Scientist: The target is an acyl carrier protein from Corynebacterium, possibly one domain of it, and the binder is a nanobody. The site poses a mixed problem. Greasy residues (F80, L93, V95, L96) sit among acids (D85, D88, D91) and arginines (R17, R18, R94, R99), so a binder has to cover oily surface without leaving charges unanswered.

Target sequence: MLLLMTSIDSPDSGIERRTADLKTLAGILQDTTGVDASEITPDTNLVEDLHISSLSLIETTVRAEEALGVQLEDEHVLSFNTVGDFLDYVDGLRVLSAREKTGAQ

Starting nanobody sequence: QVQLQESGGGLVQPGGSLRLSCIASGRTSSIFIMGWFRQVPGKERTFVSGISWRNSITYYVNSVKGRFTISRDRAKNTVYLQMNSLKPEDTAVYYCAAYPIGEVDGYWGQGTQVTVSS

Predicted complex (target, then binder):
Amino acid sequence: MLLLMTSIDSPDSGIERRTADLKTLAGILQDTTGVDASEITPDTNLVEDLHISSLSLIETTVRAEEALGVQLEDEHVLSFNTVGDFLDYVDGLRVLSAREKTGAQ
Amino acid sequence: QVQLQESGGGLVQPGGSLRLSCIASGRTSSIFIMGWFRQVPGKERTFVSGISWRNSITYYVNSVKGRFTISRDRAKNTVYLQMNSLKPEDTAVYYCAAYPIGEVDGYWGQGTQVTVSS
Repeated sequence: MLLLMTSIDSPDSGIERRTADLKTLAGILQDTTGVDASEITPDTNLVEDLHISSLSLIETTVRAEEALGVQLEDEHVLSFNTVGDFLDYVDGLRVLSAREKTGAQ
Repeated sequence: QVQLQESGGGLVQPGGSLRLSCIASGRTSSIFIMGWFRQVPGKERTFVSGISWRNSITYYVNSVKGRFTISRDRAKNTVYLQMNSLKPEDTAVYYCAAYPIGEVDGYWGQGTQVTVSS
């Protein structure tokens, strides 16, 4: 069944999306760092907890763009400290992009 | 819950500058992004600029890049929009918006009028 994935624009949709994004990002980070995805939280530090290299972080970014359907800029991603910073960036792109597209014309 | 108060709008000639301010009050602890939208009568509200609260990442619509600068003062729960090189097409009501973590819809101010005309 190909269902149009238009959920109603509601507060529940935003909370569910952030939770799903964390799960997706944690899975990618498990693949690029070896840390169990279940141990990855928004407070997890990318360098100090995951020991991620800049190359691995860029690789994570490429996979996240595909999995999350967003366009991420490397210069911003390389400045992040925590997984939460990554999630905030994705959320910001989605909320602001949706508003821009709706009201641009 | 969250109240937003804009200020700084007014009448200015083309090429002029204005600085908008927006103060957030109430339950502000979960706000992760604030920004500005604008609306011309008879049209839908459109995005102008945004700023992430924790890490200062900024967002701009292409038509304002290089002319507008968004900034914030976290201690005052205030976001600013410095608007330079204003054009008649920038004429609109400017609304401040604030988005708490996990919410799709944000909180909105009442708007401040910006009019650019010769």

Colleague: Numbering simply runs along each chain as shown. Nothing here is measured in a lab: the structures are computed, and each replacement's effect is called from how a structure prediction model rates the interface.

Scientist: The first trial makes I57G and Y59R in CDR2 and G102S in CDR3. I57 packs on the target's H76, F80 and Y89; Y59 covers Y89, G92, L93 and L96; G102 bonds backbone to backbone with I15. Would these replacements make the binder better?

Colleague: Probably not; the trio is predicted to be worse, so the starting design remains the best so far. The model finds no clear placement for the variant, so new contacts can't be read. One likely reason is that R59 brings a charge to a spot lined with leucines.

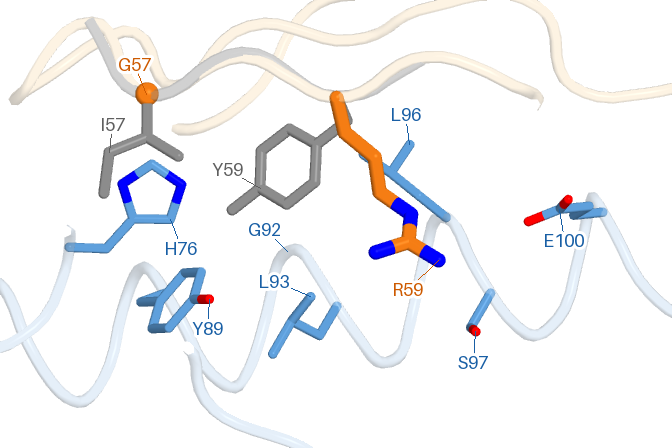
Y59R and I57G laid onto the earlier design's pose, near target residues H76, Y89, L93 and L96 (old side chains gray, new ones orange, target blue). Dashes in these pictures mark polar contacts in a single prediction; the text follows the consensus of the predictions, so the two can differ.

Scientist: Next, from the same design, come F32A in CDR1 with Y99V and G102M in CDR3. F32 packs on the target's D91, G92 and V95, while Y99 packs on V95 and hydrogen-bonds to R99. G102 still has its backbone bond to I15. Where does this variant land relative to the best design so far?

Colleague: Below it, by prediction, and nothing is carried forward. Again the modelled pose is too uncertain to show what the new residues touch. Alanine is much smaller than phenylalanine, and valine can't hydrogen-bond through its side chain, so both probably give something up.

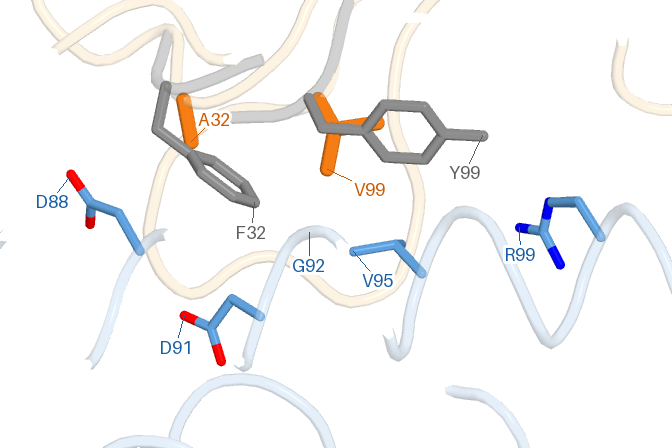
Y99V and F32A laid onto the earlier design's pose, near target residues D91, G92, V95 and R99.

Scientist: Now R54I and Y59F in CDR2, with V104L in CDR3. R54 forms a salt bridge with the target's D88 and bonds to the backbone of G84, though it also sits near R18, a like charge. Y59 packs on Y89, G92, L93 and L96, and V104 on S13. Do these replacements hurt binding?

Colleague: Yes, predicted binding gets worse, and the best design so far is unchanged. No trustworthy contacts emerge for the new side chains. Isoleucine has no charge to offer D88, which may be part of it, but the three effects can't be separated.

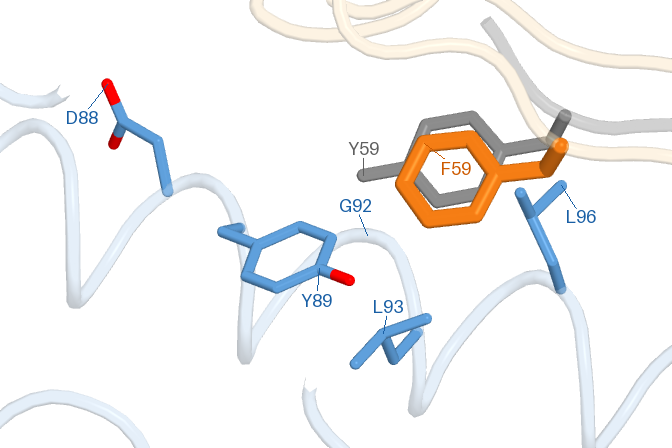
Y59F beside target residues D88, Y89, G92, L93 and L96.

Scientist: The fourth trial combines R54W, I57M and V104L. The old residues are the arginine paired with D88, the isoleucine on H76, F80 and Y89, and the valine on S13. Is binding to the target worse or better?

Colleague: Worse, according to the model, so all three are dropped. The variant's placement is unresolved. Tryptophan is uncharged too, so D88 probably loses its partner again, but V104L is also present both times and could share the blame.

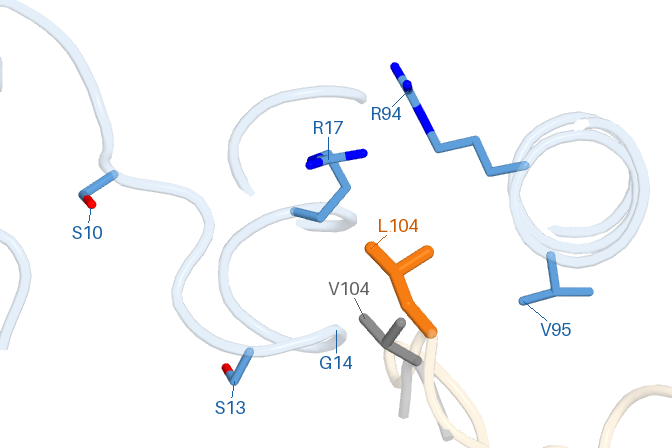
V104L beside target residues S13, G14, R17, R94 and V95.

Scientist: Then F32V, I57Y and G102L. F32 lies against D91, G92 and V95, I57 against H76, F80 and Y89, and G102 holds I15 through its backbone. Is this a gain-of-affinity combination?

Colleague: No, it is expected to reduce affinity, and the starting design stays in front. The model can't place the new side chains with confidence. Tyrosine is larger and more polar than isoleucine, so it may suit the spot on F80 less well.

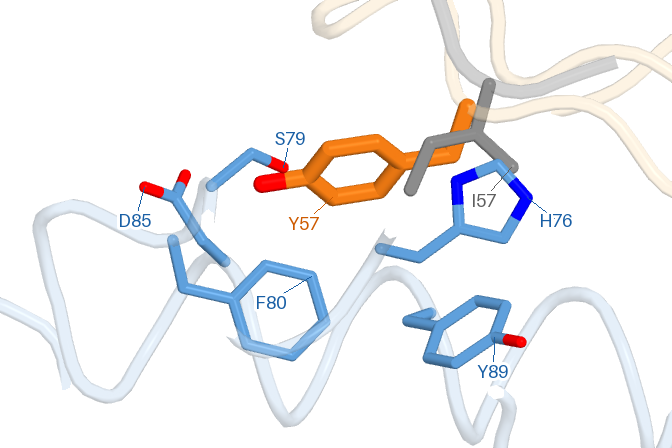
I57Y beside target residues H76, S79, F80, D85 and Y89.

Scientist: I57Y returns in the next trial, with I33F in CDR1 and R54K in CDR2. I33 packs on the target's G92 and L96, R54 pairs with D88, and I57 covers H76, F80 and Y89. Would this make the binder better?

Colleague: Probably not; it looks worse in the prediction, so the best design so far holds. There is no dependable view of the new contacts. Lysine keeps the positive charge, so a lost charge is an unlikely cause. The two added rings are likelier suspects, but nothing isolates them.

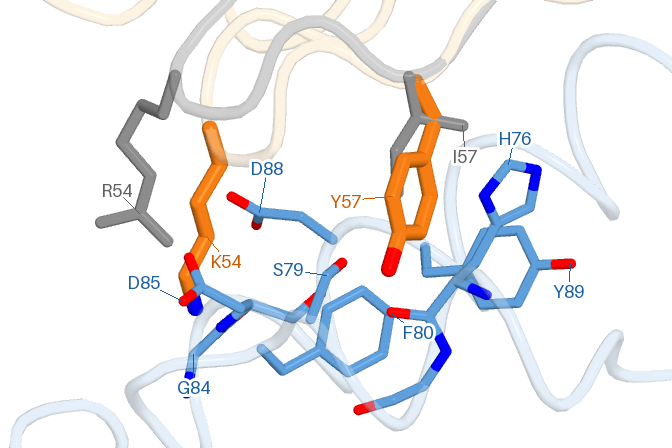
I57Y and R54K laid onto the earlier design's pose, near target residues H76, F80, D85, D88 and Y89.

Scientist: Trial seven stays in CDR3: I101L, G102E and D105E. I101 packs on the target's R18, G102 makes the backbone bond to I15, and D105 forms a salt bridge with R99. Where does the variant land?

Colleague: On par, as far as the model can tell. With no gain, the best design so far stays as it is. The new contacts can't be read, but two of the swaps are like for like: leucine is as greasy as isoleucine, and glutamate keeps aspartate's charge. That probably explains the small effect.

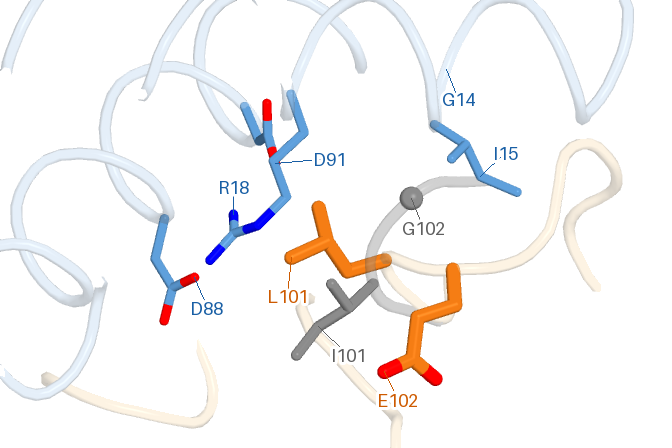
G102E and I101L laid onto the earlier design's pose, near target residues G14, I15, R18, D88 and D91.

Scientist: Next are G50D and Y59T in CDR2, plus G102Q. G50 only grazes the target's L96, Y59 packs on Y89, G92, L93 and L96, and G102 bonds to I15. Does this hurt binding?

Colleague: Yes, the prediction is weaker binding, and the replacements are set aside. The model commits to no pose. Threonine offers the two leucines less greasy surface than tyrosine does, and D50 adds a charge near L96; either could matter.

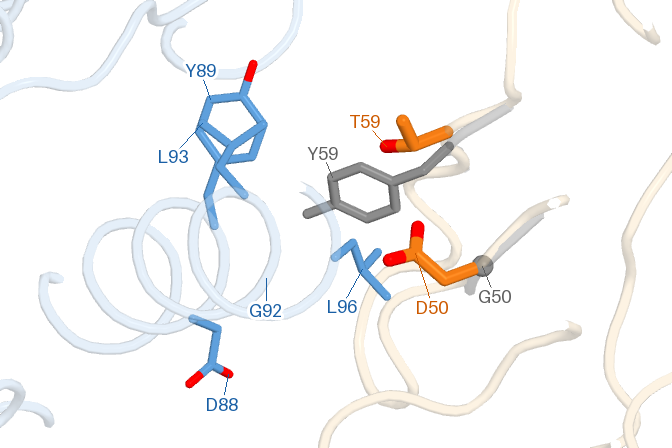
Y59T and G50D laid onto the earlier design's pose, near target residues D88, Y89, G92, L93 and L96.

Scientist: Then G50A, Y99S and I101T. G50 lies lightly by L96, Y99 packs on V95 and hydrogen-bonds to R99, and I101 rests on R18. Is binding worse or better?

Colleague: Worse, in the model's estimate, so the starting design is still the one to beat. The new contacts remain unclear. Serine has no ring to lay on V95, which is a plausible loss, and this is the second trial in which replacing Y99 accompanies a decline.

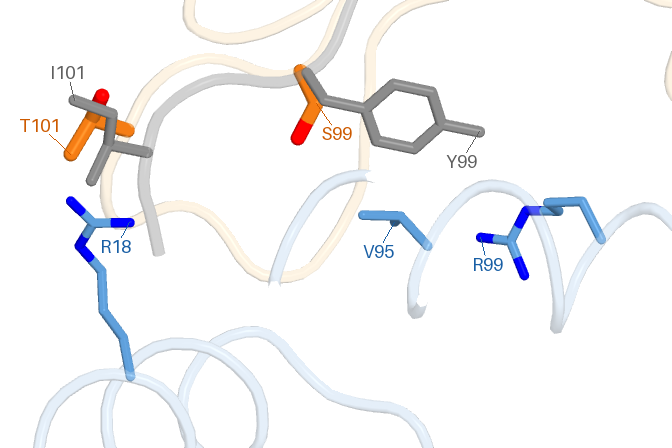
Y99S and I101T laid onto the earlier design's pose, near target residues R18, V95 and R99.

Scientist: Trial ten has R54Y, I57L and D105P. R54 and D105 form salt bridges with the target's D88 and R99, and I57 packs on H76, F80 and Y89. Is this a gain-of-affinity set?

Colleague: No, affinity is predicted to fall, and none of the three is kept. The variant's contacts can't be trusted. Tyrosine and proline are both uncharged, so two salt bridges probably disappear at once.

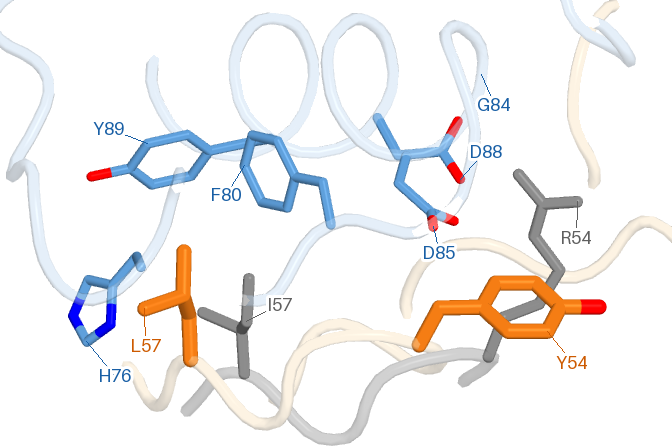
I57L and R54Y beside target residues H76, F80, D85, D88 and Y89.

Scientist: The next trial brings in S52W in CDR2, with G102Y and V104Y in CDR3. S52 has no steady contact with the target, G102 has its backbone bond to I15, and V104 packs on S13. Would these make the binder better?

Colleague: Probably, yes, and by a large margin in the prediction; all three are carried forward. W52 packs on Y89, G92, L93 and L96, and its side chain bonds to the backbone of D88. Y102 packs on G14, I15 and R18, while Y104 bonds to R99 through its own backbone. The pose shifts: Y59 leaves Y89 and hydrogen-bonds to E100, and Y99 packs on R99. The added aromatic surface likely helps, but the credit is shared.

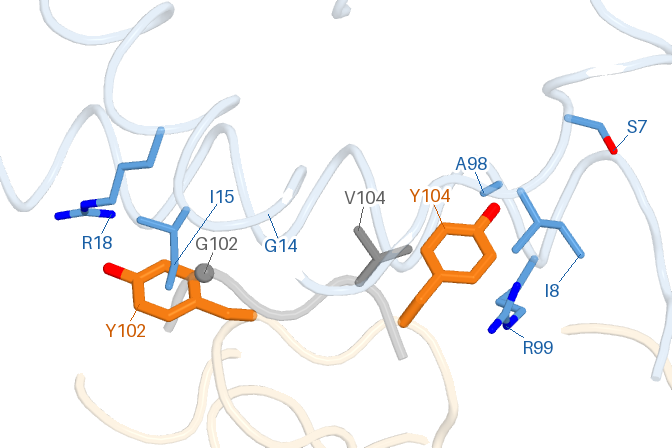
V104Y and G102Y beside target residues G14, I15, R18 and R99.

Scientist: From that new best design, the next trial makes W52S, R54K and Y102G. W52 and Y102 have the contacts just described, and R54 now forms salt bridges with D85 and D88. Where does this variant land?

Colleague: Far below it, by prediction, so W52, R54 and Y102 stay. S52 and K54 have no steady contact, and G102 only brushes P11 and I15. The pose moves again, with F32 on V95, F37 on L96, and Y59 back on Y89 without its bond to E100. Losing two large rings is a likely cause, though R54K is changed as well.

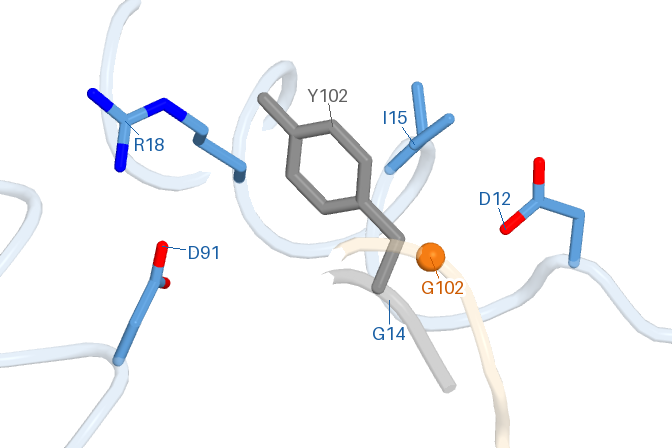
Y102G beside target residues D12, G14, I15, R18 and D91.

Scientist: Now I33R, Y59N and Y104L. I33 packs on the target's G92 and L96, Y59 on L93 and L96 with a hydrogen bond to E100, and Y104 holds R99 through its backbone. Does this hurt binding?

Colleague: Yes, badly, if the model is a guide, and the best design so far stands. No reliable pose comes out. Arginine puts a charge where isoleucine met L96, a probable penalty, but the other two replacements may add to it.

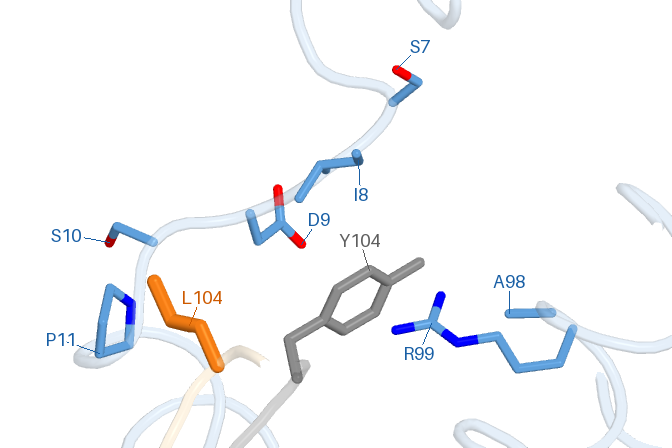
Y104L laid onto the earlier design's pose, near target residues I8, D9, P11 and R99.

Scientist: Next, R54K with Y102N and Y104H. R54 pairs with D85 and D88, Y102 packs on G14, I15 and R18, and Y104 has its backbone bond to R99. Is binding worse or better?

Colleague: Much worse, the model predicts, so nothing changes in the best design so far. Where the new side chains settle is uncertain. Asparagine is small and polar and has no ring to lay on I15, which may account for part of the drop.

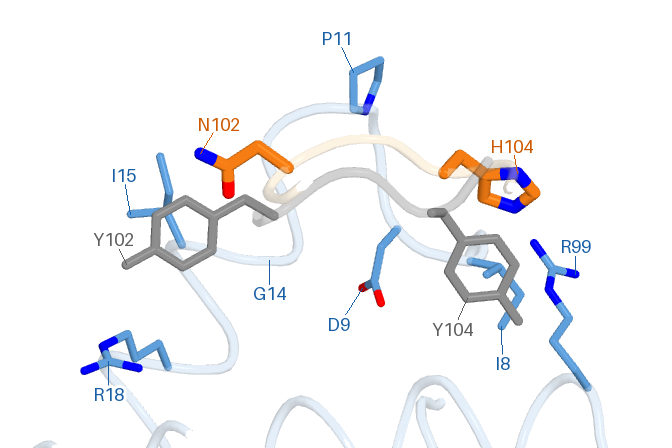
Y104H and Y102N beside target residues P11, G14, I15, R18 and R99.

Scientist: Then F32D, I57Y and Y59N. F32 now packs on the target's D88, D91 and G92, I57 on H76, F80 and Y89, and Y59 on L93 and L96 while bonding to E100. Does affinity improve?

Colleague: No, it is predicted to drop, and the three are discarded. D32 touches nothing steadily, Y57 keeps all of I57's contacts, and N59 keeps only L93. In the shifted pose F37 packs on E100, T58 hydrogen-bonds to H76, and I101 packs on D91. Aspartate at 32 probably suffers from the like charges of D88 and D91.

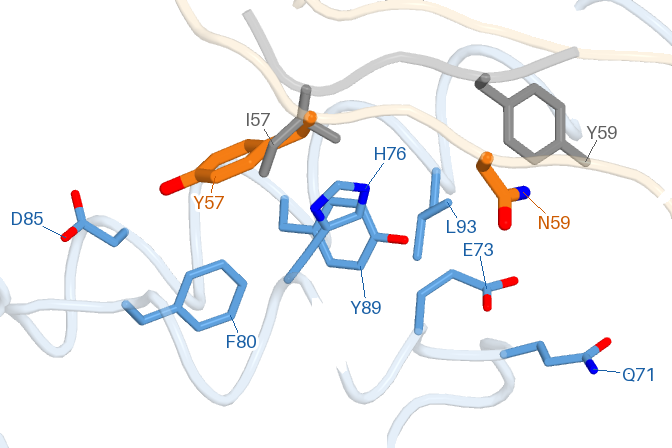
I57Y and Y59N beside target residues H76, F80, D85, Y89 and L93.

Scientist: The next trial is R54K, I101Y and D105E. R54 forms salt bridges with D85 and D88, I101 has no steady contact at this stage, and D105 only grazes R99. Would this make the binder better?

Colleague: Probably, yes; the model ranks it plainly better, and it becomes the best design so far. The contacts don't explain why. K54 and Y101 show no steady contact, and E105 just touches the target's R99 and Q105. What can be said is that K54 and E105 keep the charges of the residues they replace.

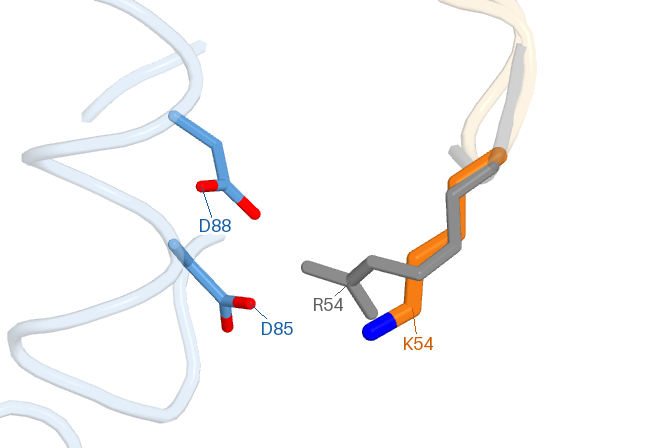
R54K beside target residues D85 and D88.

Scientist: From there, the trial is I33V, W52L and Y102G. I33 packs on G92 and L96, W52 on Y89, G92, L93 and L96 with a bond to D88's backbone, and Y102 on G14, I15 and R18. Where does it land?

Colleague: Below the best design so far, in the prediction, so these are not kept. V33 packs on V95 and L96, but L52 reaches only D88 and G102 nothing steady. As the pose shifts, F37 packs on L96, T58's backbone bonds to H76, and Y59 bonds to Y89's backbone instead of E100, which V61 also leaves. Leucine is smaller than tryptophan and can't hydrogen-bond through its side chain, a likely part of the loss.

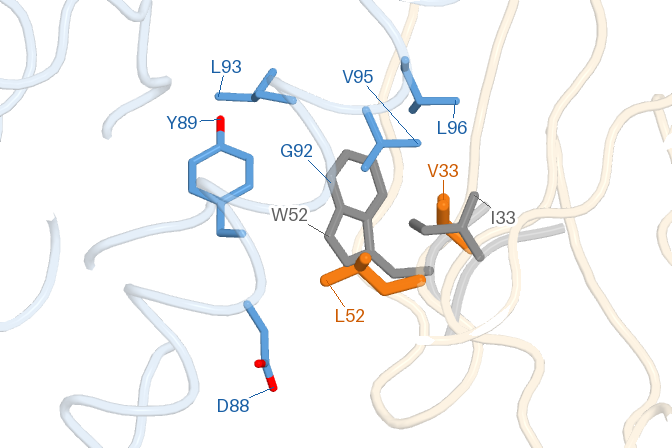
W52L and I33V beside target residues D88, Y89, G92, L93 and L96.

Scientist: Now W52S, Y102G and E105D. W52 and Y102 have the same contacts as before, and E105 lies lightly against R99 and Q105. Does this hurt binding?

Colleague: Yes, the predicted loss is large, and the best design so far is untouched. S52 and D105 have no steady contact, and G102 only skims S13 and G14. Y59 regains Y89 and G92 and bonds to Y89's backbone, but its bond to E100 goes, as do V61's packing there and Y104's backbone bond to R99. Those gains probably can't replace the surface of two aromatic rings.

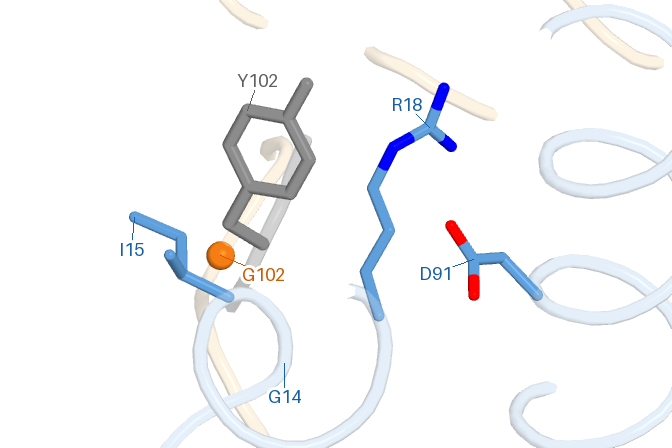
Y102G beside target residues G14, I15, R18 and D91.

Scientist: Next come F32L and I33V in CDR1 with Y59L in CDR2. F32 packs on D88, D91 and G92, I33 on G92 and L96, and Y59 on L93 and L96 with its bond to E100. Is binding worse or better?

Colleague: Better, the model predicts, and all three are carried forward. L32 keeps D88 and D91, V33 keeps L96, and L59 barely meets L93. The pose shifts so that F37 and Y99 pack on L96 and T58's backbone bonds to H76, while V61 leaves E100. The new packing on L96 may compensate for what Y59 gives up, but the contacts don't settle it.

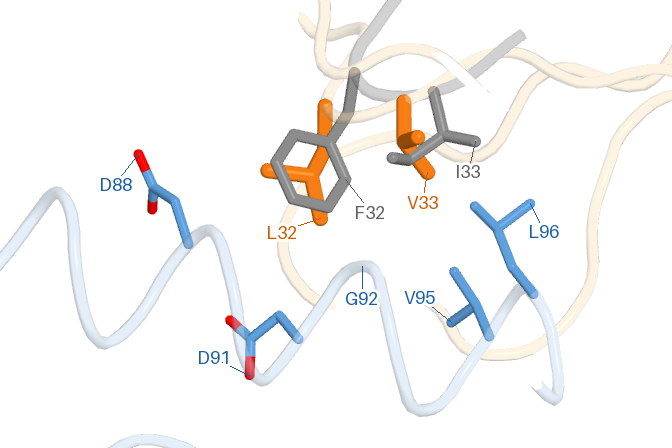
F32L and I33V beside target residues D88, D91, G92, V95 and L96.

Scientist: Which design finishes as the overall best?

Colleague: That last one, predicted to be far better than the start. It carries F32L, I33V, S52W, R54K, Y59L, I101Y, G102Y, V104Y and D105E.

Final sequence: QVQLQESGGGLVQPGGSLRLSCIASGRTSSILVMGWFRQVPGKERTFVSGIWWKNSITLYVNSVKGRFTISRDRAKNTVYLQMNSLKPEDTAVYYCAAYPYYEYEGYWGQGTQVTVSS

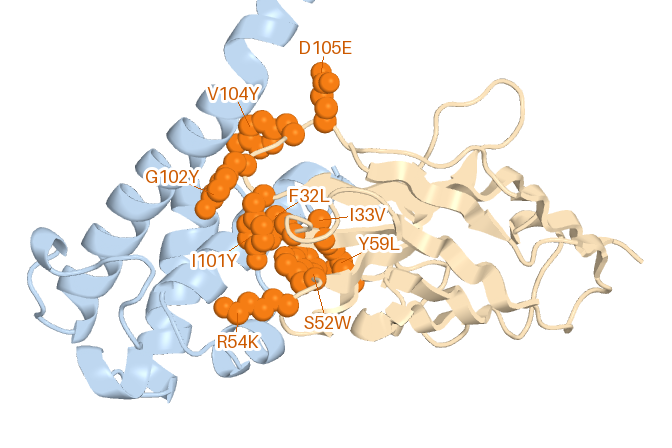
The whole final complex, target pale blue and binder pale orange, with the side chains that differ from the start as orange spheres.

Scientist: So what does this target want from a binder?

Colleague: The predictions favor large aromatics at 52 and 102. W52 covers Y89, G92, L93 and L96, and Y102 covers G14, I15 and R18. Every trial that removes either one is predicted to be worse, though they always leave together or with other changes. Tyrosine at 104 is also favored, packing on G14 and V95 in the final model.

Scientist: And the greasy positions?

Colleague: Isoleucine at 57 is the safest choice on H76, F80 and Y89, since no trial that replaces it does better. Tyrosine at 99 looks worth keeping too, as valine and serine both came with losses. Positions 32, 33 and 59 accept modest greasy residues in the final design, whereas the trials that put charged or small polar residues there fare worse.

Scientist: What about charge?

Colleague: Position 54 favors a positive charge facing D85 and D88. Lysine is in the final design, where it pairs with D85, though it also appears in losing sets; the uncharged replacements all came with losses. An acid at 105 is a reasonable match for R99, but its contact is slight. Y101 hydrogen-bonds to D88 in the final model, yet its own share is unproven. What the predictions advise against is an acid at 32, near D88 and D91, a charge against L93 or L96, and trading W52 or Y102 for something small. Most of these replacements were tried in groups, so each lesson is a lead to test one position at a time.